# Reading an antibody interface on the toxin RelE

Our target is the addiction module toxin RelE: MYEAVFSNEFKKQLKKLKKKDKSMYERLEKKIKNILIEPSHFKHLRNVLKDEQRTQLGPFVLRFKVSENRIYFITFRHHDFAY

We start from this antibody Fv: VH: EVQLVESGGGLVQPGGSLRLSCAASGFTLSDYYIHWVRQAPGKGLEWVASIFAGDGDTYYADSVKGRFTISADTSKNTAYLQMNSLRAEDTAVYYCARSAGLNFAYWGQGTLVTVSS VL: DIQMTQSPSSLSASVGDRVTITCRASQRVSDSSDVAWYQQKPGKAPKLLIYSTSRLYSGVPSRFSGSRSGTDFTLTISSLQPEDFATYYCQQESIILPGTFGQGTKVEIK

Predicted starting complex, target first:
Amino acid sequence: MYEAVFSNEFKKQLKKLKKKDKSMYERLEKKIKNILIEPSHFKHLRNVLKDEQRTQLGPFVLRFKVSENRIYFITFRHHDFAY
Amino acid sequence: EVQLVESGGGLVQPGGSLRLSCAASGFTLSDYYIHWVRQAPGKGLEWVASIFAGDGDTYYADSVKGRFTISADTSKNTAYLQMNSLRAEDTAVYYCARSAGLNFAYWGQGTLVTVSS
Amino acid sequence: DIQMTQSPSSLSASVGDRVTITCRASQRVSDSSDVAWYQQKPGKAPKLLIYSTSRLYSGVPSRFSGSRSGTDFTLTISSLQPEDFATYYCQQESIILPGTFGQGTKVEIK
């Protein structure tokens, strides 16, 4: 099982989401738990930072990075603003 | 082998201060969250504070905000809990724990803090 | 923000009995809500048994199981062993702050 680490931006996005769209917050929470159990099931994109991965949740993109026993959750943004 | 060893507990008067240590071995402290969880005599478990030692991000239970400070010294692989303005209700065994995912998989043996006149 | 209320507070049972402990959320919980279960023996630190509601932690005997029905989370010991006499705690799993613990259920020998 992997250790979850959340960026400051991600924490802000979670706070906003919990207030404004509780249903999406709950879906994101479930997705995060599933990623921590088996991160290899999720899409990823190569970039200059290496090993950064992405997955979709409706119109949103969840960006995360797997490093050793840790998963860094970077952002959760609408796909128009995720890149 | 992952190990956590608490120290620094003892008897202190109300209003006093005490600093607890959590010496970690078998893992690099800066890669994980470290938590303090306390248990009053004959009572249940209460989360107190957490730190991600890698970036210094901290969280506190409402019951201790403003009085307790969690910190870490990654060069010593040790986390600390500075407890100020101690009250009788702070009397407890204090455990440090490391997460595995969202859960407390590794615990120290605990250190007793007694706040009494 | 969600309190976890365990029941019963204590129970007496014999070796070989099936034991069920319930942890109930004080408010509506989402389908994504999960709990962990811990065992604690006197003078010892808690030991993680179950995470994500139903997943056995490494090294935990298969007689332990976890499940959920609505706002009720259940720990079951299918055939109680002498070493299972202990206090059991549930904890809400939370993605940012550690969740609250239940008050505990003491399992005693009959």
């Amino acid at each position: 099982m992997y250790e979850a680490v959340f960026s400051n931006e991600f924490k802000k996005q979670l706070k906003k989401l919990k207030k404004k769209d509780k249903s999406m917050y709950e879906r994101l929470e479930k997705k995060i738990k599933n990623i921590l159990i088996e991160p290899s099931h999720f899409k990823h994109l190569r970039n200059v930072l290496k090993d950064e991965q992405r997955t979709q949740l409706g119109p949103f993109v969840l960006r995360f990075k797997v490093s050793e026993n840790r998963i860094y959750f970077i952002t959760f943004r609408h796909h128009d603003f995720a890149y | 082998e992952v190990q956590l060893v608490e120290s620094g507990g003892g008897l202190v008067q109300p209003g006093g201060s005490l600093r607890l240590s959590c010496a970690a071995s078998g893992f690099t402290l800066s890669d994980y969250y470290i938590h303090w969880v306390r248990q009053a005599p004959g009572k249940g478990l209460e989360w107190v504070a957490s730190i991600f030692a890698g970036d210094g991000d901290t969280y506190y239970a409402d019951s201790v905000k403003g009085r307790f400070t969690i910190s870490a010294d990654t060069s010593k692989n040790t986390a600390y809990l500075q407890m100020n303005s101690l009250r009788a209700e702070d009397t407890a065994v204090y455990y440090c724990a490391r997460s595995a995912g969202l859960n407390f998989a590794y615990w120290g043996q605990g250190t007793l803090v007694t706040v009494s006149s | 923000d969600i309190q976890m209320t365990q029941s019963p507070s204590s129970l007496s049972a014999s070796v070989g009995d099936r034991v069920t402990i319930t942890c109930r959320a004080s408010q509506r919980v989402s389908d994504s809500s999960d709990v962990a279960w811990y065992q604690q023996k006197p003078g010892k630190a808690p030991k993680l048994l179950i995470y994500s509601t139903s997943r056995l932690y490494s090294g935990v005997p298969s007689r332990f199981s976890g499940s959920r029905s609505g706002t009720d989370f259940t720990l079951t010991i299918s055939s109680l062993q002498p070493e299972d006499f202990a206090t059991y705690y549930c904890q809400q799993e939370s993605i940012i702050l550690p969740g609250t613990f239940g008050q505990g259920t003491k399992v005693e020998i009959k």

HC and LC mark the heavy and light chains, each numbered sequentially, and residues without a chain label belong to the target. Every structure you will meet is modeled, and every verdict on binding is a prediction drawn from that model, not a measurement.

The site has two parts. The HC mainly faces the target's N-terminal strand, around Glu3 and Val5, and reaches Lys11 on the next helix. The LC lies across helices that offer hydrophobic Leu14, Ile32 and Ile37 alongside charged Glu29, Lys30 and Lys33. Each variant is built on, and compared with, the best design so far, which we call the template.

## 1. LC serine 94 to glutamate

The thing to know about LC serine 94 to glutamate is that it leaves the predicted interaction about the same. This CDR-L3 serine has no consistent contact, and the glutamate lands near Glu29. Like charges repel, but perhaps a flexible side chain can turn away. We keep the template.

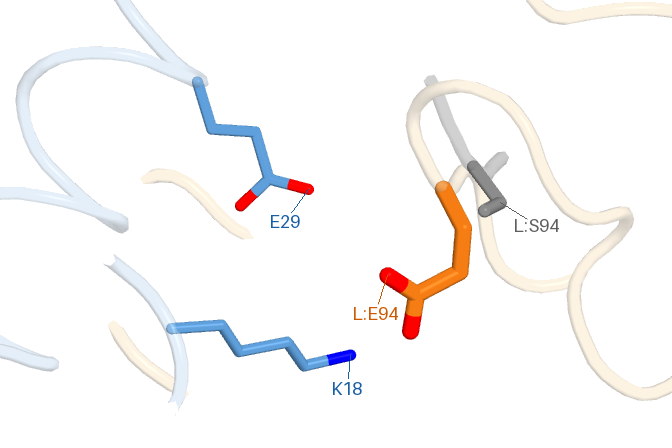
LC serine 94 to glutamate with target Lys18 and Glu29, showing the old side chain in gray, the new one in orange and target residues in blue. These views use one predicted model apiece and draw its polar contacts as dashes; the text follows the consensus of the predictions, so the two can differ.

## 2. HC tyrosine 33 to histidine and HC aspartate 57 to arginine

In our computational screen, HC tyrosine 33 to histidine with HC aspartate 57 to arginine is predicted to leave binding essentially unchanged. In CDR-H1, the tyrosine only grazes the target, whereas histidine packs against Glu3 and hydrogen-bonds to it through both side chain and backbone. In CDR-H2, arginine gives up the aspartate's salt bridge to Lys11 and bonds to the Phe6 backbone. A gain and a loss may be canceling, but the pair cannot tell us. Neither is kept.

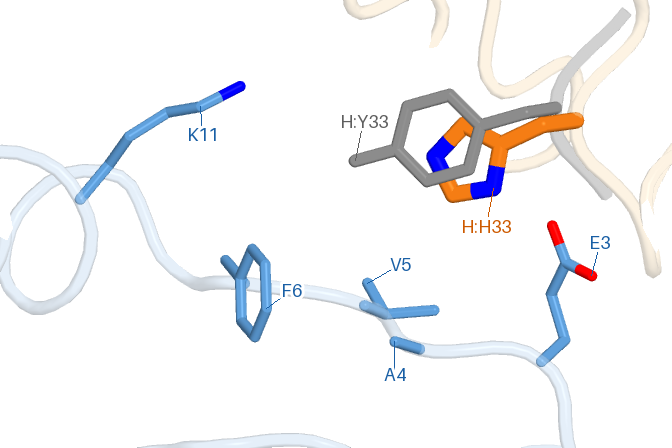
HC tyrosine 33 to histidine with target Glu3, Ala4, Val5, Phe6 and Lys11.

## 3. HC alanine 100 to glutamine and LC aspartate 34 to proline

The predicted effect of HC alanine 100 to glutamine with LC aspartate 34 to proline is strongly negative. The alanine, in CDR-H3, sits lightly against Met1 and Glu3, and the aspartate, in CDR-L1, forms a salt bridge with Lys33. The variant yields no trustworthy placement, so we have no new contacts to read. Glutamine might crowd the strand, or proline might distort its loop. We discard both.

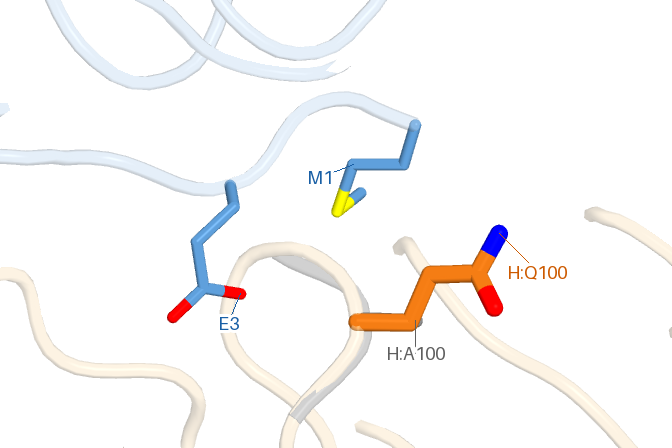
HC alanine 100 to glutamine with target Met1 and Glu3.

## 4. LC aspartate 34 to tyrosine and LC isoleucine 96 to leucine

So here's the deal with LC aspartate 34 to tyrosine plus LC isoleucine 96 to leucine: the variant is predicted to bind better. Tyrosine trades the Lys33 salt bridge for packing against that lysine and a hydrogen bond to Asn34. In CDR-L3, leucine keeps the contact with Leu14 and swaps Phe6 for Lys15. Nearby, LC Asp31 gains a salt bridge to Lys30. Both loops may be settling more snugly onto the helices, though we cannot credit either mutation alone. This becomes the template.

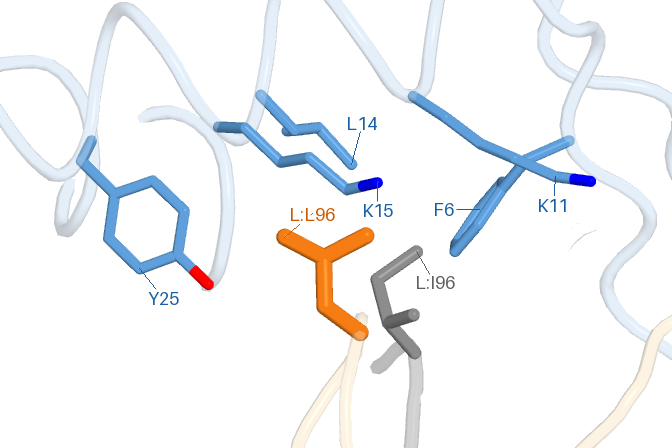
LC isoleucine 96 to leucine with target Phe6, Lys11, Leu14, Lys15 and Tyr25.

## 5. HC aspartate 57 to glutamate

HC aspartate 57 to glutamate leaves the modeled interaction much as it is. In the new template, the aspartate forms salt bridges with Lys11 and Lys15, and glutamate preserves both. Long, flexible lysines can probably meet an acid of either length. Aspartate stays.

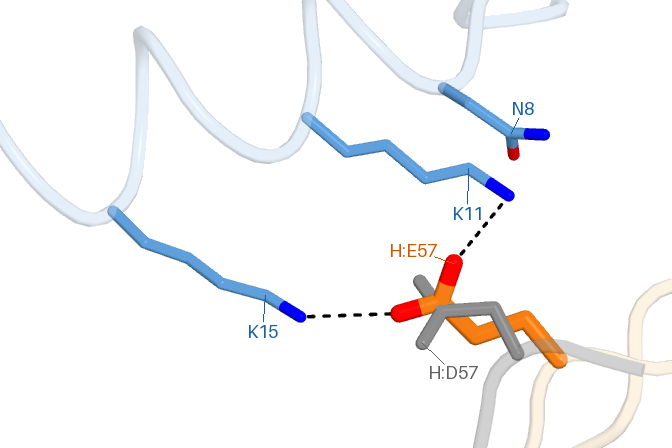
HC aspartate 57 to glutamate with target Asn8, Lys11 and Lys15.

## 6. HC phenylalanine 52 to tyrosine

Our screen predicts no real change in binding for HC phenylalanine 52 to tyrosine. In this template the CDR-H2 phenylalanine only brushes Val5 and Lys11, while tyrosine packs against Val5. Elsewhere, HC Tyr32 gains a hydrogen bond to Asn69, and HC Arg98 loses a salt bridge to Glu3. These shifts seem to balance, and we keep phenylalanine.

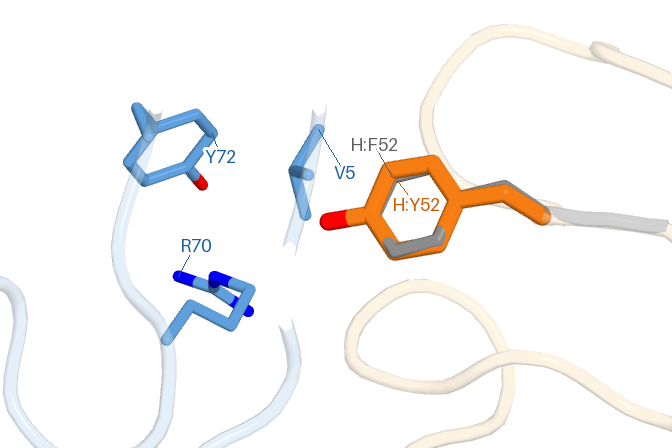
HC phenylalanine 52 to tyrosine with target Val5, Arg70 and Tyr72, the old binder overlaid on the new pose.

## 7. HC aspartate 55 to leucine

The computed effect of HC aspartate 55 to leucine is neutral. This CDR-H2 aspartate packs against Asn8 and pairs with Lys11, whereas leucine just skims Val5 and Phe6. Why no penalty? Possibly Lys11 has partners to spare, since HC Asp57 remains and HC Tyr59 picks up a hydrogen bond to it. The template stands.

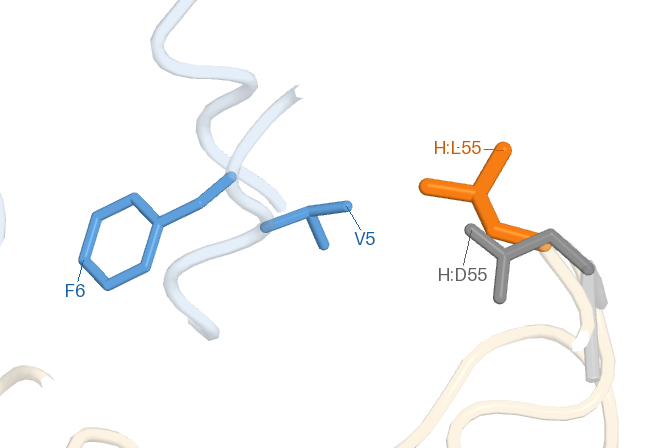
HC aspartate 55 to leucine with target Val5 and Phe6, the old binder overlaid on the new pose.

## 8. LC tyrosine 34 to threonine

Here's the deal with LC tyrosine 34 to threonine: we expect it to bind better. The ring's packing against Lys33 and its bond to Asn34 give way to a direct hydrogen bond with Lys33, and LC Ser30 now packs against Glu26. A compact hydroxyl side chain may satisfy the lysine while letting CDR-L1 sit closer. Threonine goes into the template, alongside LC Leu96.

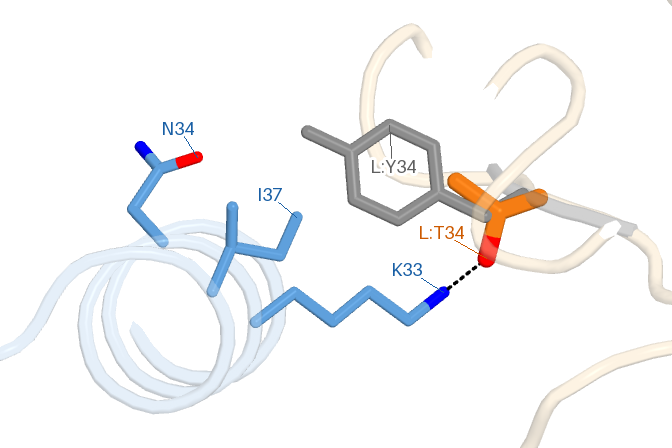
LC tyrosine 34 to threonine with target Lys33, Asn34 and Ile37.

## 9. HC tyrosine 33 to histidine

The thing to know about HC tyrosine 33 to histidine, now on its own, is that it strengthens the predicted interaction. Tyrosine's hydrogen bond to Lys11 goes, and histidine again packs against Glu3 with side-chain and backbone hydrogen bonds. The smaller ring, a good hydrogen-bond donor, appears well matched to that carboxylate. In variant 2, HC Arg57 may have masked this benefit, although the LC also differed then. We carry histidine forward.

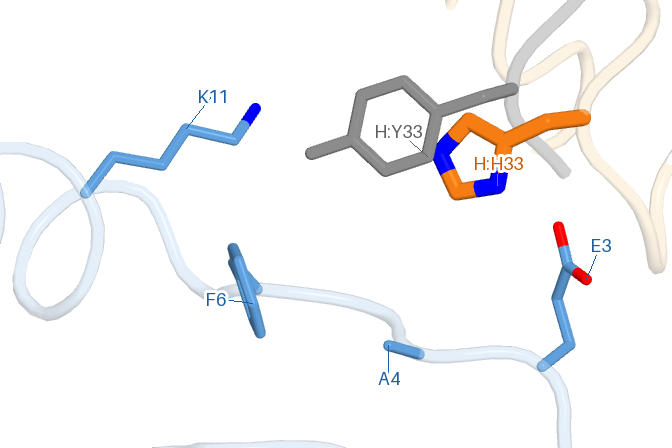
HC tyrosine 33 to histidine with target Glu3, Ala4, Phe6 and Lys11.

## 10. LC leucine 97 to valine

In our screen, LC leucine 97 to valine is predicted to leave binding about where it is. Neither side chain keeps a contact with the target from this CDR-L3 position, so trimming it presumably has little to disturb. Leucine stays.

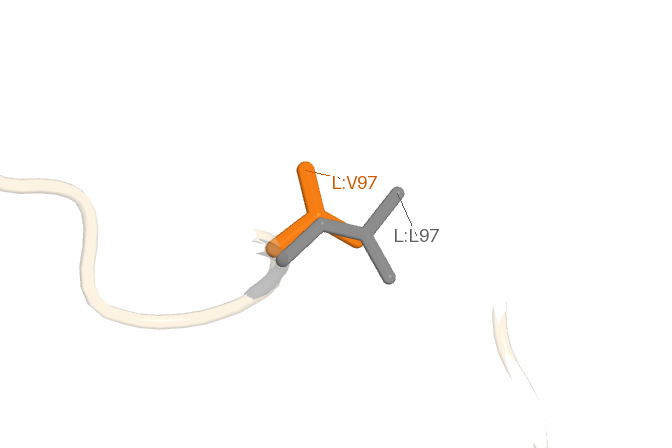
LC leucine 97 to valine, with no target residue near enough to draw.

## 11. LC isoleucine 95 to leucine

The predicted effect of LC isoleucine 95 to leucine is neutral. From CDR-L3, isoleucine nestles among Phe6, Leu14, Tyr25, Glu29 and Ile32, and leucine reaches all of these except Tyr25. LC Arg28 also loses its salt bridge to Glu26. This mostly hydrophobic patch seems to accept either branching pattern, and we keep isoleucine.

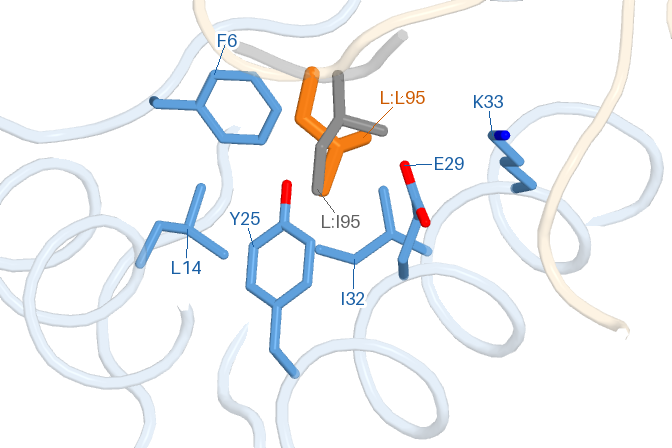
LC isoleucine 95 to leucine with target Phe6, Leu14, Tyr25, Glu29, Ile32 and Lys33.

## 12. LC serine 52 to methionine

So here's the deal with LC serine 52 to methionine: in the model, it binds about the same. The CDR-L2 serine hardly reaches Ile37, while methionine packs against both Ile37 and Lys33. The contacts don't explain why that earns nothing. The template is unchanged.

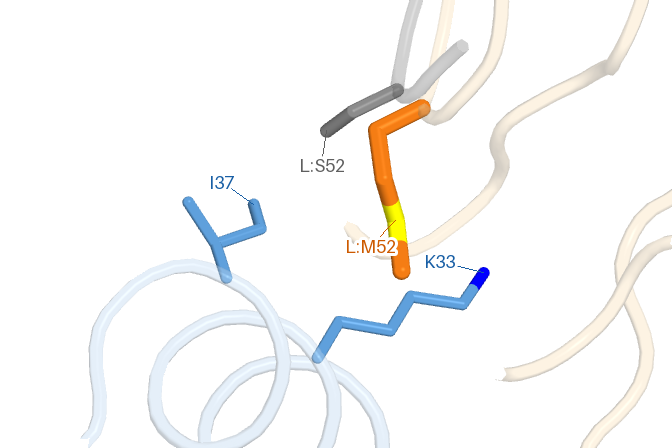
LC serine 52 to methionine with target Lys33 and Ile37.

## 13. HC tyrosine 59 to asparagine

HC tyrosine 59 to asparagine leaves the predicted interaction more or less alone. The CDR-H2 tyrosine hydrogen-bonds to Lys11, and the shorter asparagine makes no lasting contact. As in variant 7, Lys11 seems able to spare a partner. Tyrosine stays.

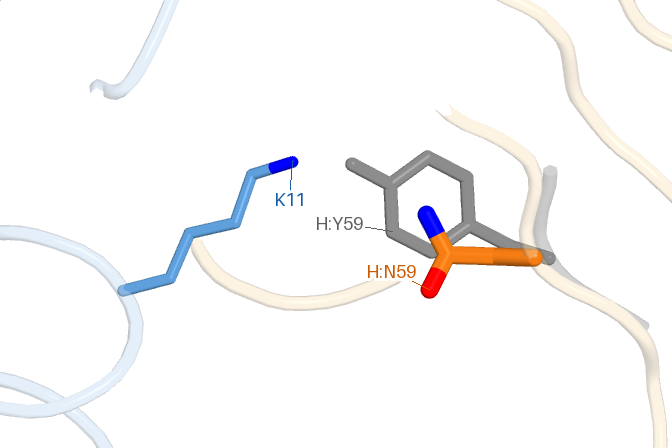
HC tyrosine 59 to asparagine with target Lys11.

## 14. LC serine 32 to isoleucine

In our computational screen, LC serine 32 to isoleucine is predicted to weaken binding. This CDR-L1 serine hydrogen-bonds to Glu29, packs against Glu29 and Lys30, and bonds to Lys33 through its backbone. Isoleucine keeps the packing and the backbone bond, and even reaches Glu26, but has no hydroxyl for Glu29. The salt bridge from LC Arg28 to Glu26 also goes, though variant 11 lost that without apparent cost. The likelier problem is a greasy side chain replacing a hydrogen-bond donor among charges. We keep serine.

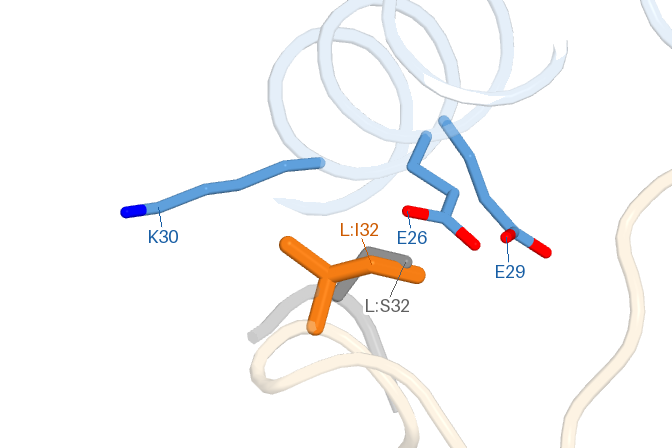
LC serine 32 to isoleucine with target Glu26, Glu29 and Lys30.

## 15. LC serine 33 to threonine and LC serine 94 to glutamate

The computed effect of LC serine 33 to threonine with LC serine 94 to glutamate is neutral. At position 33, in CDR-L1, either residue only grazes Lys33. At 94, glutamate replaces a faint contact with Glu29 by setting a like charge beside it, as in variant 1. Both positions look peripheral, and neither mutation is kept.

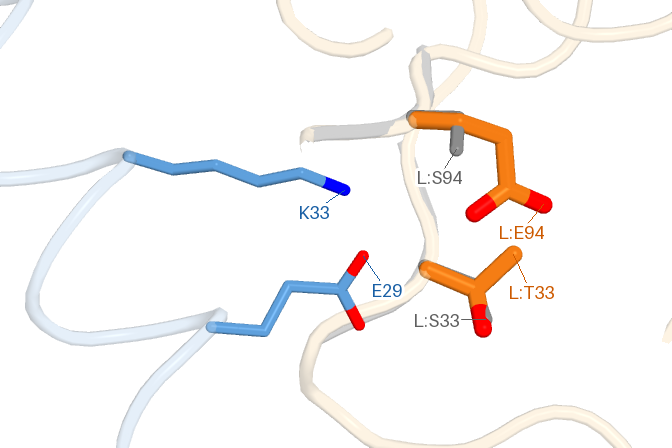
LC serine 33 to threonine and LC serine 94 to glutamate with target Glu29 and Lys33.

## The resulting design

The best design overall is variant 9: VH: EVQLVESGGGLVQPGGSLRLSCAASGFTLSDYHIHWVRQAPGKGLEWVASIFAGDGDTYYADSVKGRFTISADTSKNTAYLQMNSLRAEDTAVYYCARSAGLNFAYWGQGTLVTVSS VL: DIQMTQSPSSLSASVGDRVTITCRASQRVSDSSTVAWYQQKPGKAPKLLIYSTSRLYSGVPSRFSGSRSGTDFTLTISSLQPEDFATYYCQQESILLPGTFGQGTKVEIK

It carries HC tyrosine 33 to histidine, LC aspartate 34 to threonine and LC isoleucine 96 to leucine. It is predicted to bind far better than the starting design, with moderate confidence in the modeled interface.

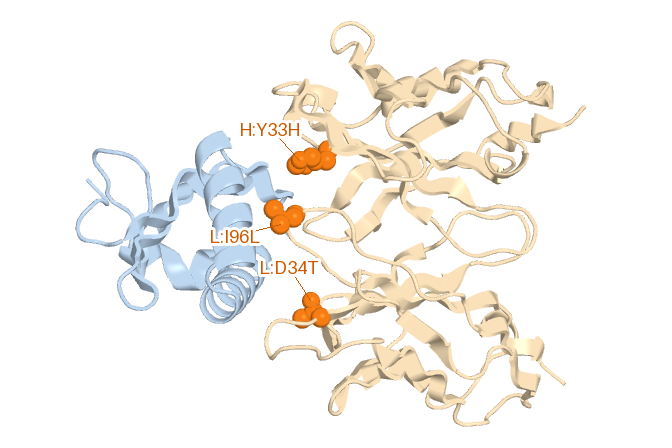
The whole final complex, with the target in pale blue, the binder in pale orange and side chains that differ from the start as orange spheres.

## What this target wants

On the strand, the predictions favor hydrogen-bond partners for Glu3, above all histidine at HC 33, accompanied by HC Ser99. HC Gly101 pairs with the Tyr2 backbone, and either phenylalanine or tyrosine at HC 52 can cover Val5.

On the helices, they favor small hydroxyl side chains in CDR-L1: serine at LC 32 for Glu29, and threonine at LC 34 for Lys33. Branched hydrophobic residues at LC 95 and 96 cover the patch around Leu14, and HC Leu102 rests against Lys33 and Leu36. Either acid at HC 57 suits Lys11, whose partners at HC 55 and 59 each appear dispensable.

The predictions argue against a bulky hydrophobic residue at LC 32, and against combining glutamine at HC 100 with proline at LC 34. Extra packing at LC 52 and changes at LC 94 or 97 bring no computed gain. The clearest predicted rewards come from compact polar side chains that meet Glu3, Glu29 and Lys33 directly.